# Mutating a minibinder against the protease Prp

A loop tyrosine stands at one edge of a largely helical site on Prp, the ribosomal processing cysteine protease from Negativicutes. The starting design, a 94-residue minibinder, laid two helices across this site. All structures and binding effects here were computed from modelled interfaces, not measured.

Target sequence: MIRVEIVRNRAGAIESFCVTGHANTAPHGADIVCAGVSALTDSAVLGLERHLGRKLTLQAGSGLLSVKLAAPPDERTDAILETMLLGIKEIARLYPRIVRIVEHGR

Starting binder: SDEDEDEDFDEDMDEGGSGSPYSIYKKDAKKVIKALKKARKKAKKYAKKLEDNGKSDEAVDAAEFWTEGIKDDIKKLKKEGKKTLKEIKAAMNQ

Folding the sequences together gives this model.
Amino acid sequence: MIRVEIVRNRAGAIESFCVTGHANTAPHGADIVCAGVSALTDSAVLGLERHLGRKLTLQAGSGLLSVKLAAPPDERTDAILETMLLGIKEIARLYPRIVRIVEHGR
Amino acid sequence: SDEDEDEDFDEDMDEGGSGSPYSIYKKDAKKVIKALKKARKKAKKYAKKLEDNGKSDEAVDAAEFWTEGIKDDIKKLKKEGKKTLKEIKAAMNQ
């Protein structure tokens, strides 16, 4: 199971996200689902860090990717993070038992 | 621009019936790629919405940057899917 946690501030803007877990016992099909989620989150990190030049608190390891904006979100970081979430939601809709999205306010 | 022809995983015929490892993976790969194509459409619509709502050119550009990233991701997953299907087919022949 892949868990995607989204943390939004009071204004509803995404300020951090965390992806945990992998389909470590899944057949080949689950591997492609994990690859899809990873591609979307990696592209978001690239957009935030290299395209927008933003500082991130980044933690990456086996079965973990944690990304937090160092500064408050703005309309440019919103543009990347909301499009990332649109993509993850499409995969989670097709594979709700593999990809689970949890959103937190504040 | 990479609709049917290129990504079909069509060797023309599935390597076995419904339920085979080849058939299962092919179906899942197609579904993930279709989900990414739909996500790209939604990202383009979102970028247009930012523009229509008077958001900065930089915000629109950021959304478009990510939209192009999804396009590359789709190409990557198609290649990975074709490679994996070949590996499954090879393993089934043992």
């Amino acid at each position: 199971m892949i868990r995607v946690e989204i943390v939004r501030n009071r204004a509803g803007a995404i300020e951090s996200f965390c992806v945990t877990g992998h389909a470590n016992t899944a057949p080949h099909g689950a591997d492609i689902v994990c690859a899809g989620v990873s591609a979307l989150t990696d592209s978001a990190v690239l957009g935030l860090e290299r395209h927008l030049g933003r500082k991130l608190t980044l933690q990456a390891g086996s079965g973990l990717l944690s990304v937090k904006l160092a500064a408050p979100p703005d309309e440019r970081t919103d543009a990347i993070l909301e499009t990332m979430l649109l993509g993850i939601k499409e995969i989670a809709r097709l594979y709700p038992r593999i990809v689970r999205i949890v959103e937190h306010g504040r | 621009s990479d609709e049917d022809e290129d990504e079909d995983f069509d060797e023309d015929m599935d390597e076995g019936g419904s339920g085979s490892p080849y058939s299962i993976y092919k179906k899942d790969a197609k579904k993930v790629i279709k989900a990414l194509k739909k996500a790209r459409k939604k990202a383009k619509k979102y970028a247009k919405k930012l523009e229509d709502n008077g958001k900065s050119d930089e915000a629109v550009d950021a959304a478009e940057f990510w939209t192009e990233g999804i396009k590359d991701d789709i190409k990557k997953l198609k290649k990975e899917g074709k490679k994996t299907l070949k590996e499954i087919k090879a393993a089934m022949n043992q």

Each round mutated the parent sequence, meaning the best design up to that point.

Round 1. After A to L at position 43 and A to M at position 63, predicted affinity was far lower, and both were dropped. Binder A43 had rested against target T83, while binder A63 had grazed target A79 and T83. The mutant could not be placed reliably, perhaps because these positions had little room for larger side chains.

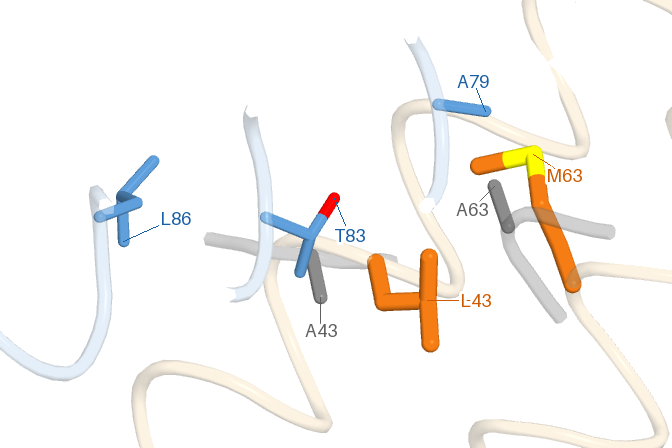
A to M at position 63 and A to L at position 43, with old side chains gray, new ones orange, and target A79, T83 and L86 blue. The close-ups each come from a single predicted structure, whose polar contacts are dashed; only those that persist from model to model count as bonds in the text.

Round 2. As for K to W at position 31, A to Q at position 43 and E to W at position 80, the binder ended up with much worse predicted binding. Binder W31 kept target Y95 and added L94, binder W80 reached target I32, and binder Q43 still met target T83. The added contacts did not explain the loss, and the parent sequence stayed.

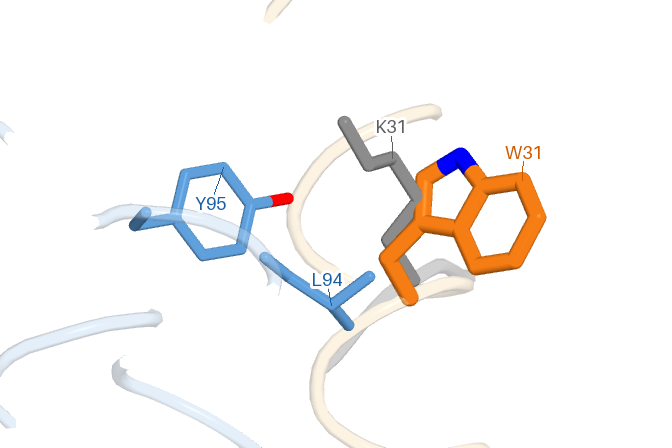
K to W at position 31, with target L94 and Y95.

Round 3. With K to R at position 55 and A to F at position 63, the predicted binding outlook was strongly negative, and neither was kept. The arginine still lay against target E75, but the phenylalanine found no steady partner and binder Y46 lost target T83. Bulk at position 63 may have disturbed the neighbouring packing.

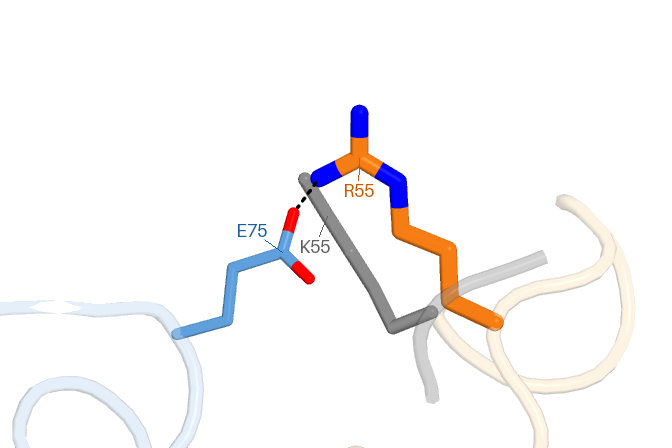
K to R at position 55, with target E75.

Round 4. The variant with D to L at position 28, D to Y at position 73 and I to M at position 88 lost predicted affinity and was discarded. Binder L28 kept the backbone hydrogen bond to target Y95 but lacked the side-chain one. Binder Y73 lay across target A39, D42 and S43 without the aspartate's hydrogen bond to S43, and binder M88 still touched target H28. The extra packing apparently did not repay the lost hydrogen bonds.

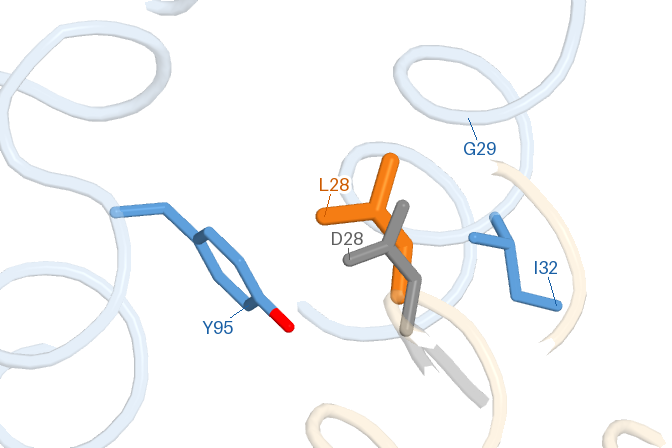
D to L at position 28, with target G29, I32 and Y95.

Round 5. The modelled interface after L to V at position 50, E to D at position 58 and F to S at position 65 was plausibly less stable, so the parent sequence stood. The phenylalanine had covered target L46, G47 and H51; serine reached only H51, which also lost its hydrogen bond with binder D61. Binder V50 gave up a marginal contact with target A79. These losses may have outweighed a new salt bridge between binder D58 and target R76.

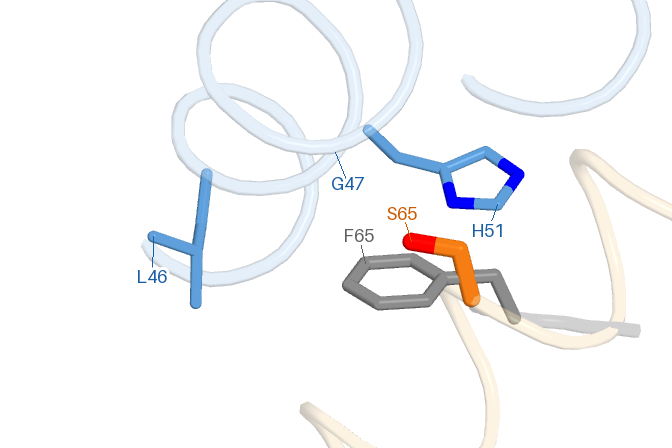
F to S at position 65, with target L46, G47 and H51.

Round 6. V to A at position 32 and D to H at position 73 were predicted to render the binder far less potent at binding, and were dropped. No dependable complex emerged. The valine had packed against target I32 and V33 and the aspartate had hydrogen-bonded to target S43, so both helices may have lost support.

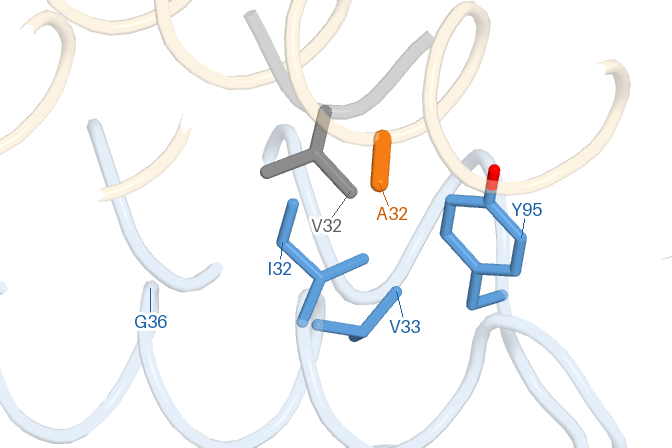
V to A at binder position 32, with target I32, V33, G36 and Y95.

Round 7. After Y to T at position 25 and E to M at position 80, computed affinity was much lower, and neither was retained. The tyrosine had lain against target H28 and I32, whereas threonine only brushed target G29 and I32. Binder M80 picked up target A35, seemingly poor compensation for a broad aromatic face.

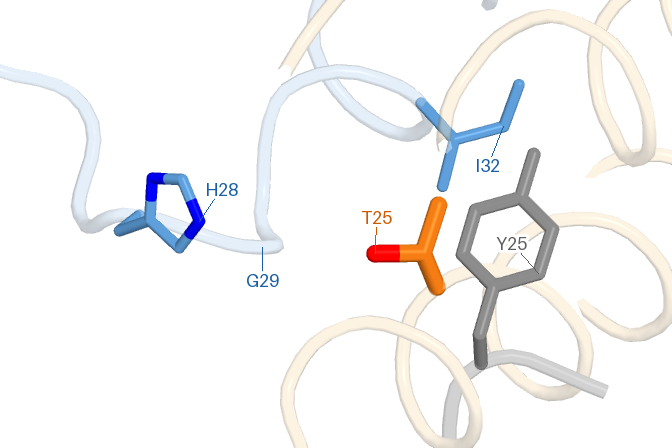
Y to T at position 25, with target H28, G29 and I32.

Round 8. As for Y to E at position 25 and D to E at position 61, the binder ended up binding far worse in the prediction, leaving the parent sequence in place. Its placement was too uncertain to read contacts. Putting a charge where a ring had covered hydrophobic target I32 seemed a likelier cause than lengthening the acid beside target H51.

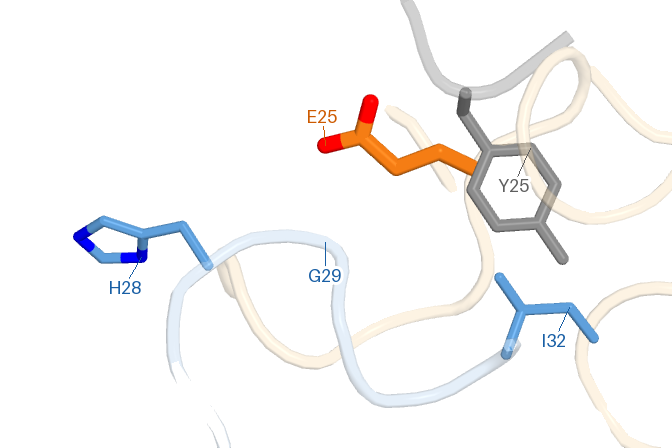
Y to E at position 25, with target H28, G29 and I32.

Round 9. With D to E at position 28, L to I at position 36 and G to R at position 69, the predicted binding outlook was positive, and all three entered the parent sequence. Where glycine had hardly reached target S43, the long arginine packed against target S43 and L46. Binder I36 exchanged target L40 for G36 and I91, while binder E28 preserved both hydrogen bonds to target Y95. Some packing on target T83 and E90 was lost elsewhere. Filling the space at position 69 plausibly helped, though it was not tested alone.

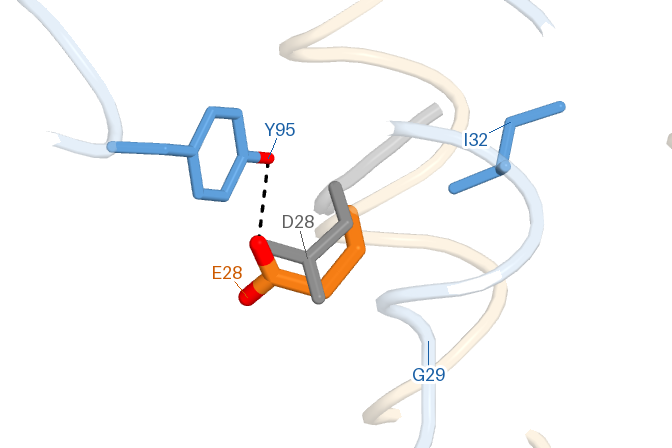
D to E at position 28, with target G29, I32 and Y95.

Round 10. The variant with V to I at position 32 and W to A at position 66 gained predicted affinity and became the parent sequence. Binder I32 kept the valine's partners, target I32, V33 and Y95. The tryptophan had contacted target L40, S43, A44, T83 and M84, with a hydrogen bond to the L40 backbone; alanine sat against just target I80 and T83. Meanwhile binder R69 gained a hydrogen bond to target S43 and binder A35 reached target L94, although some other packing lapsed. Removing the large ring may have let the helices settle better.

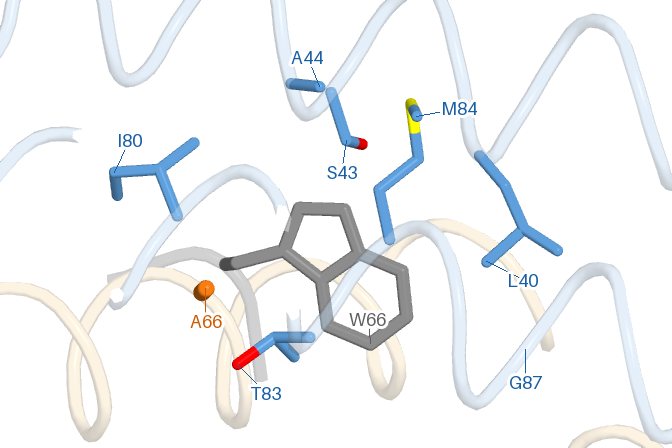
W to A at position 66, with target L40, S43, A44, I80, T83 and M84.

Round 11. The modelled interface after A to K at position 39, A to S at position 66 and D to F at position 73 was plausibly far less stable, and the mutations were discarded. No trustworthy arrangement was found. Lysine may have crowded target E90, serine put a hydroxyl where alanine had met target I80, and phenylalanine could not supply the hydrogen bond to target S43.

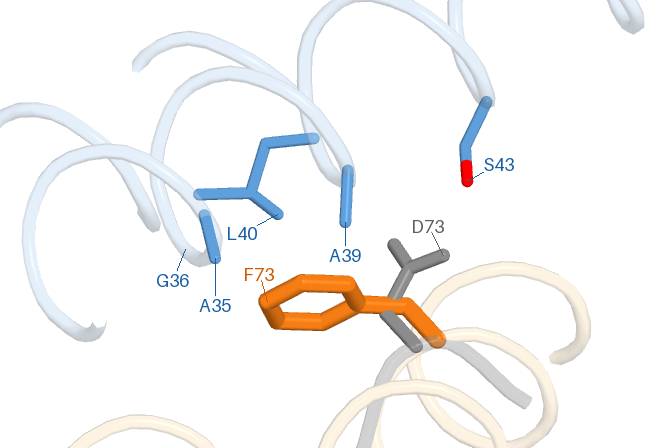
D to F at position 73, with target A39, L40 and S43.

Round 12. K to N at position 42, Y to H at position 46 and A to Y at position 63 were predicted to make the binder less potent at binding, and none was kept. Binder N42 lost the salt bridge to target E90. Binder H46 only skimmed target L86, where tyrosine had covered target A79, E82 and L86. Binder Y63 did pack against target A79, apparently without making up the difference.

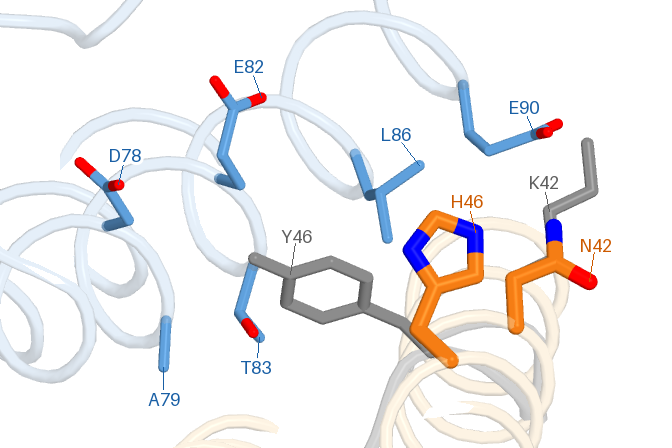
Y to H at position 46 and K to N at position 42, with target A79, E82, L86 and E90.

Round 13. After F to I at position 65, R to I at position 69 and G to A at position 81, expected affinity was far lower, and the parent sequence was unchanged. Binder I65 held target H51 but lost G47. Binder I69 still touched target S43, but lost the hydrogen bond and the reach to target L46. Position 81 had no steady contact either way. The branched isoleucines were probably too short for this surface.

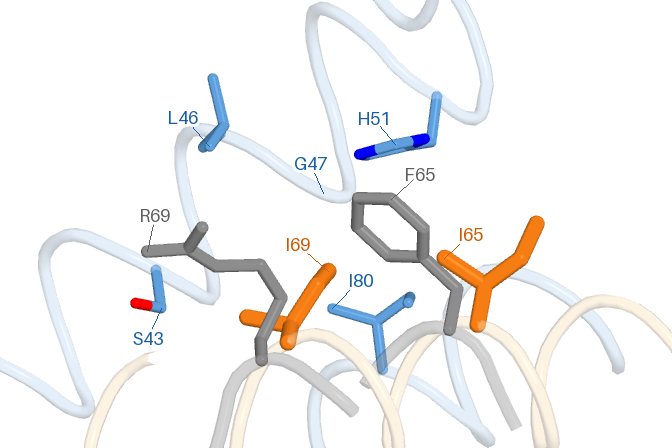
R to I at position 69 and F to I at position 65, with target S43, L46, G47 and H51.

Round 14. As for E to D at position 28, I to V at position 32 and F to Y at position 65, the binder ended up with about the same predicted binding, and the parent sequence stayed. All three positions kept their partners, with tyrosine covering target G47 and H51 as phenylalanine had. The two reversions hinted that the earlier gains had come mainly from the mutations at positions 36, 66 and 69.

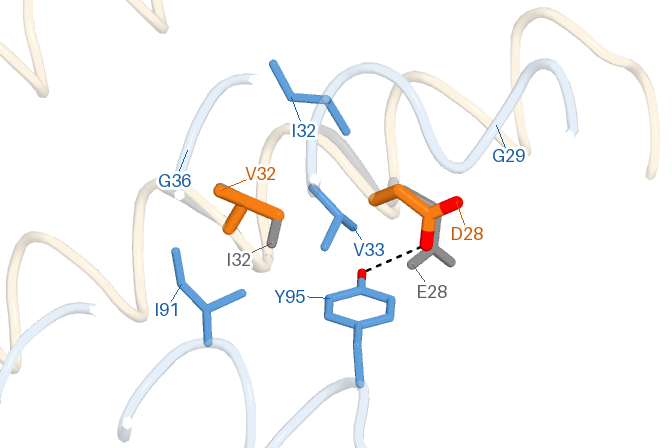
I to V at binder position 32 and E to D at position 28, with target I32, V33 and Y95.

Round 15. With K to R at position 55 and A to G at position 59, the computed binding outlook was negative, and both were dropped. Each original residue had packed against target E75. Arginine now made no steady contact, and glycine only grazed target E75, R76 and A79. Losing the alanine methyl may also have loosened the start of the binder's second helix.

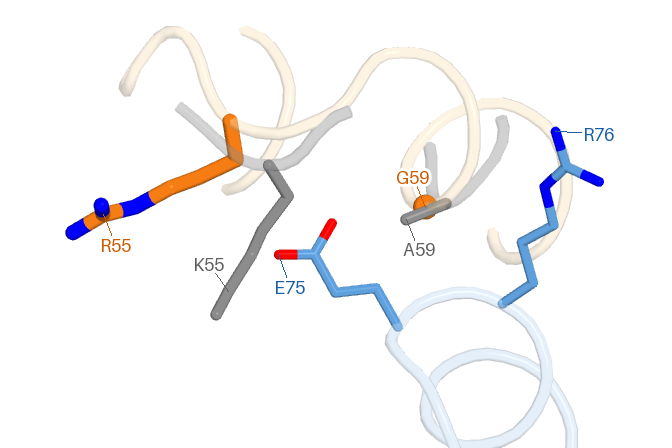
A to G at position 59 and K to R at position 55, with target E75 and R76.

Round 16. The variant with E to D at position 58 and T to V at position 84 roughly kept its predicted affinity and was not adopted. The shorter acid still lay against target R76, and position 84 had no steady partner before or after. This suggested that the loss in round 5 had come from the other two mutations.

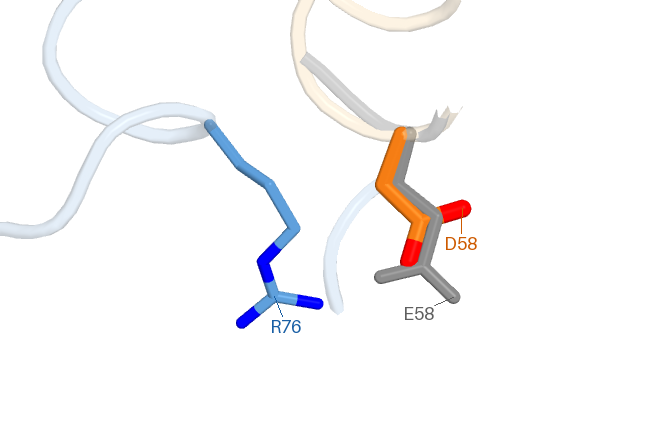
E to D at position 58, with target R76.

Round 17. The modelled interface after I to F at position 36, R to L at position 69 and D to A at position 73 was plausibly much less stable, and none was retained. Binder F36 added target G36 and L40, binder L69 met target S43, G47 and I80, and binder A73 touched target A39 and L40. However, both hydrogen bonds to target S43 vanished, possibly leaving its hydroxyl covered without a polar partner. Packing against target E90 also thinned.

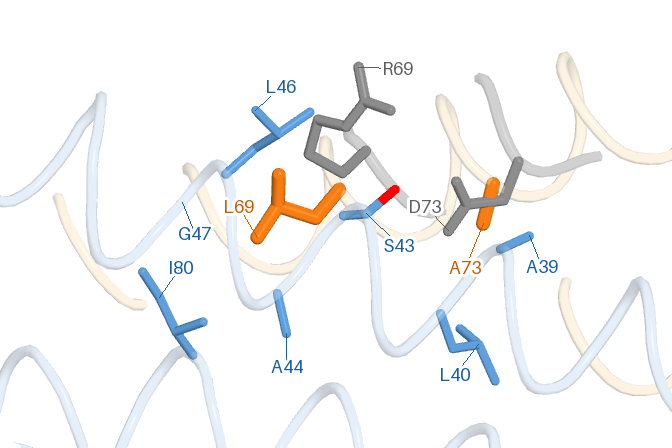
R to L at position 69 and D to A at position 73, with target A39, L40, S43, G47 and I80.

Round 18. I to E at position 24 and D to E at position 61 were predicted to leave the binder about equally potent at binding, and were not carried forward. Position 24 made no steady contact, while binder E61 kept the hydrogen bond to target H51 and added packing there. That tolerance pointed to position 25 as the probable cause of the loss in round 8.

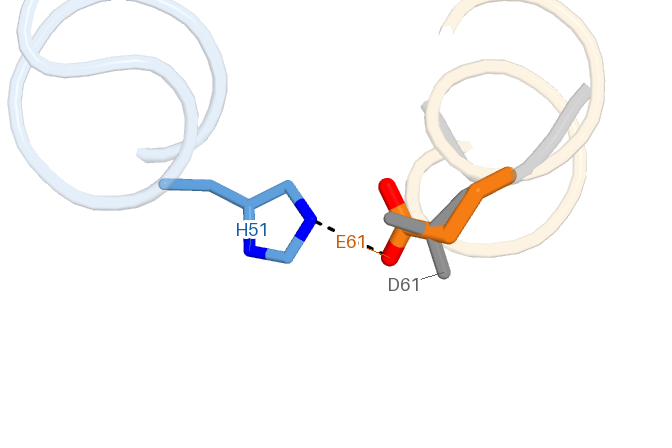
D to E at position 61, with target H51.

The best design came from round 10, with a confidently modelled interface and far better predicted binding than the start. It carried D to E at position 28, V to I at position 32, L to I at position 36, W to A at position 66 and G to R at position 69.

Final binder: SDEDEDEDFDEDMDEGGSGSPYSIYKKEAKKIIKAIKKARKKAKKYAKKLEDNGKSDEAVDAAEFATERIKDDIKKLKKEGKKTLKEIKAAMNQ

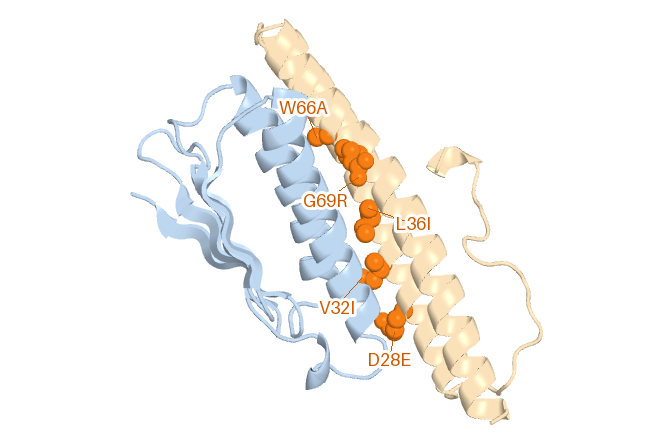
The final complex, with the target pale blue, the binder pale orange and side chains that differ from the start as orange spheres.

Because mutations always came in groups, the preferences at single positions remained inferences. On the binder's first helix, the predictions favored tyrosine at position 25 and valine or isoleucine at position 32 against target I32, with either acid at position 28 hydrogen-bonding to target Y95. Further along, the preferred design had isoleucine at position 36 against target I91, lysine at position 42 paired with target E90, and tyrosine at position 46 over target A79, E82 and L86.

In the binder's loop and second helix, they favored lysine at position 55 and alanine at position 59 against target E75, acids at positions 58 and 61 beside target R76 and H51, and an aromatic ring at position 65. Alanine suited position 66, and arginine at position 69 and aspartate at position 73 gave target S43 its polar partners. The predictions argued against enlarging the alanines at positions 43 and 63, shrinking the aromatics at positions 25, 46 and 65, or trading the hydrogen bonds to target S43 for more hydrophobic contact.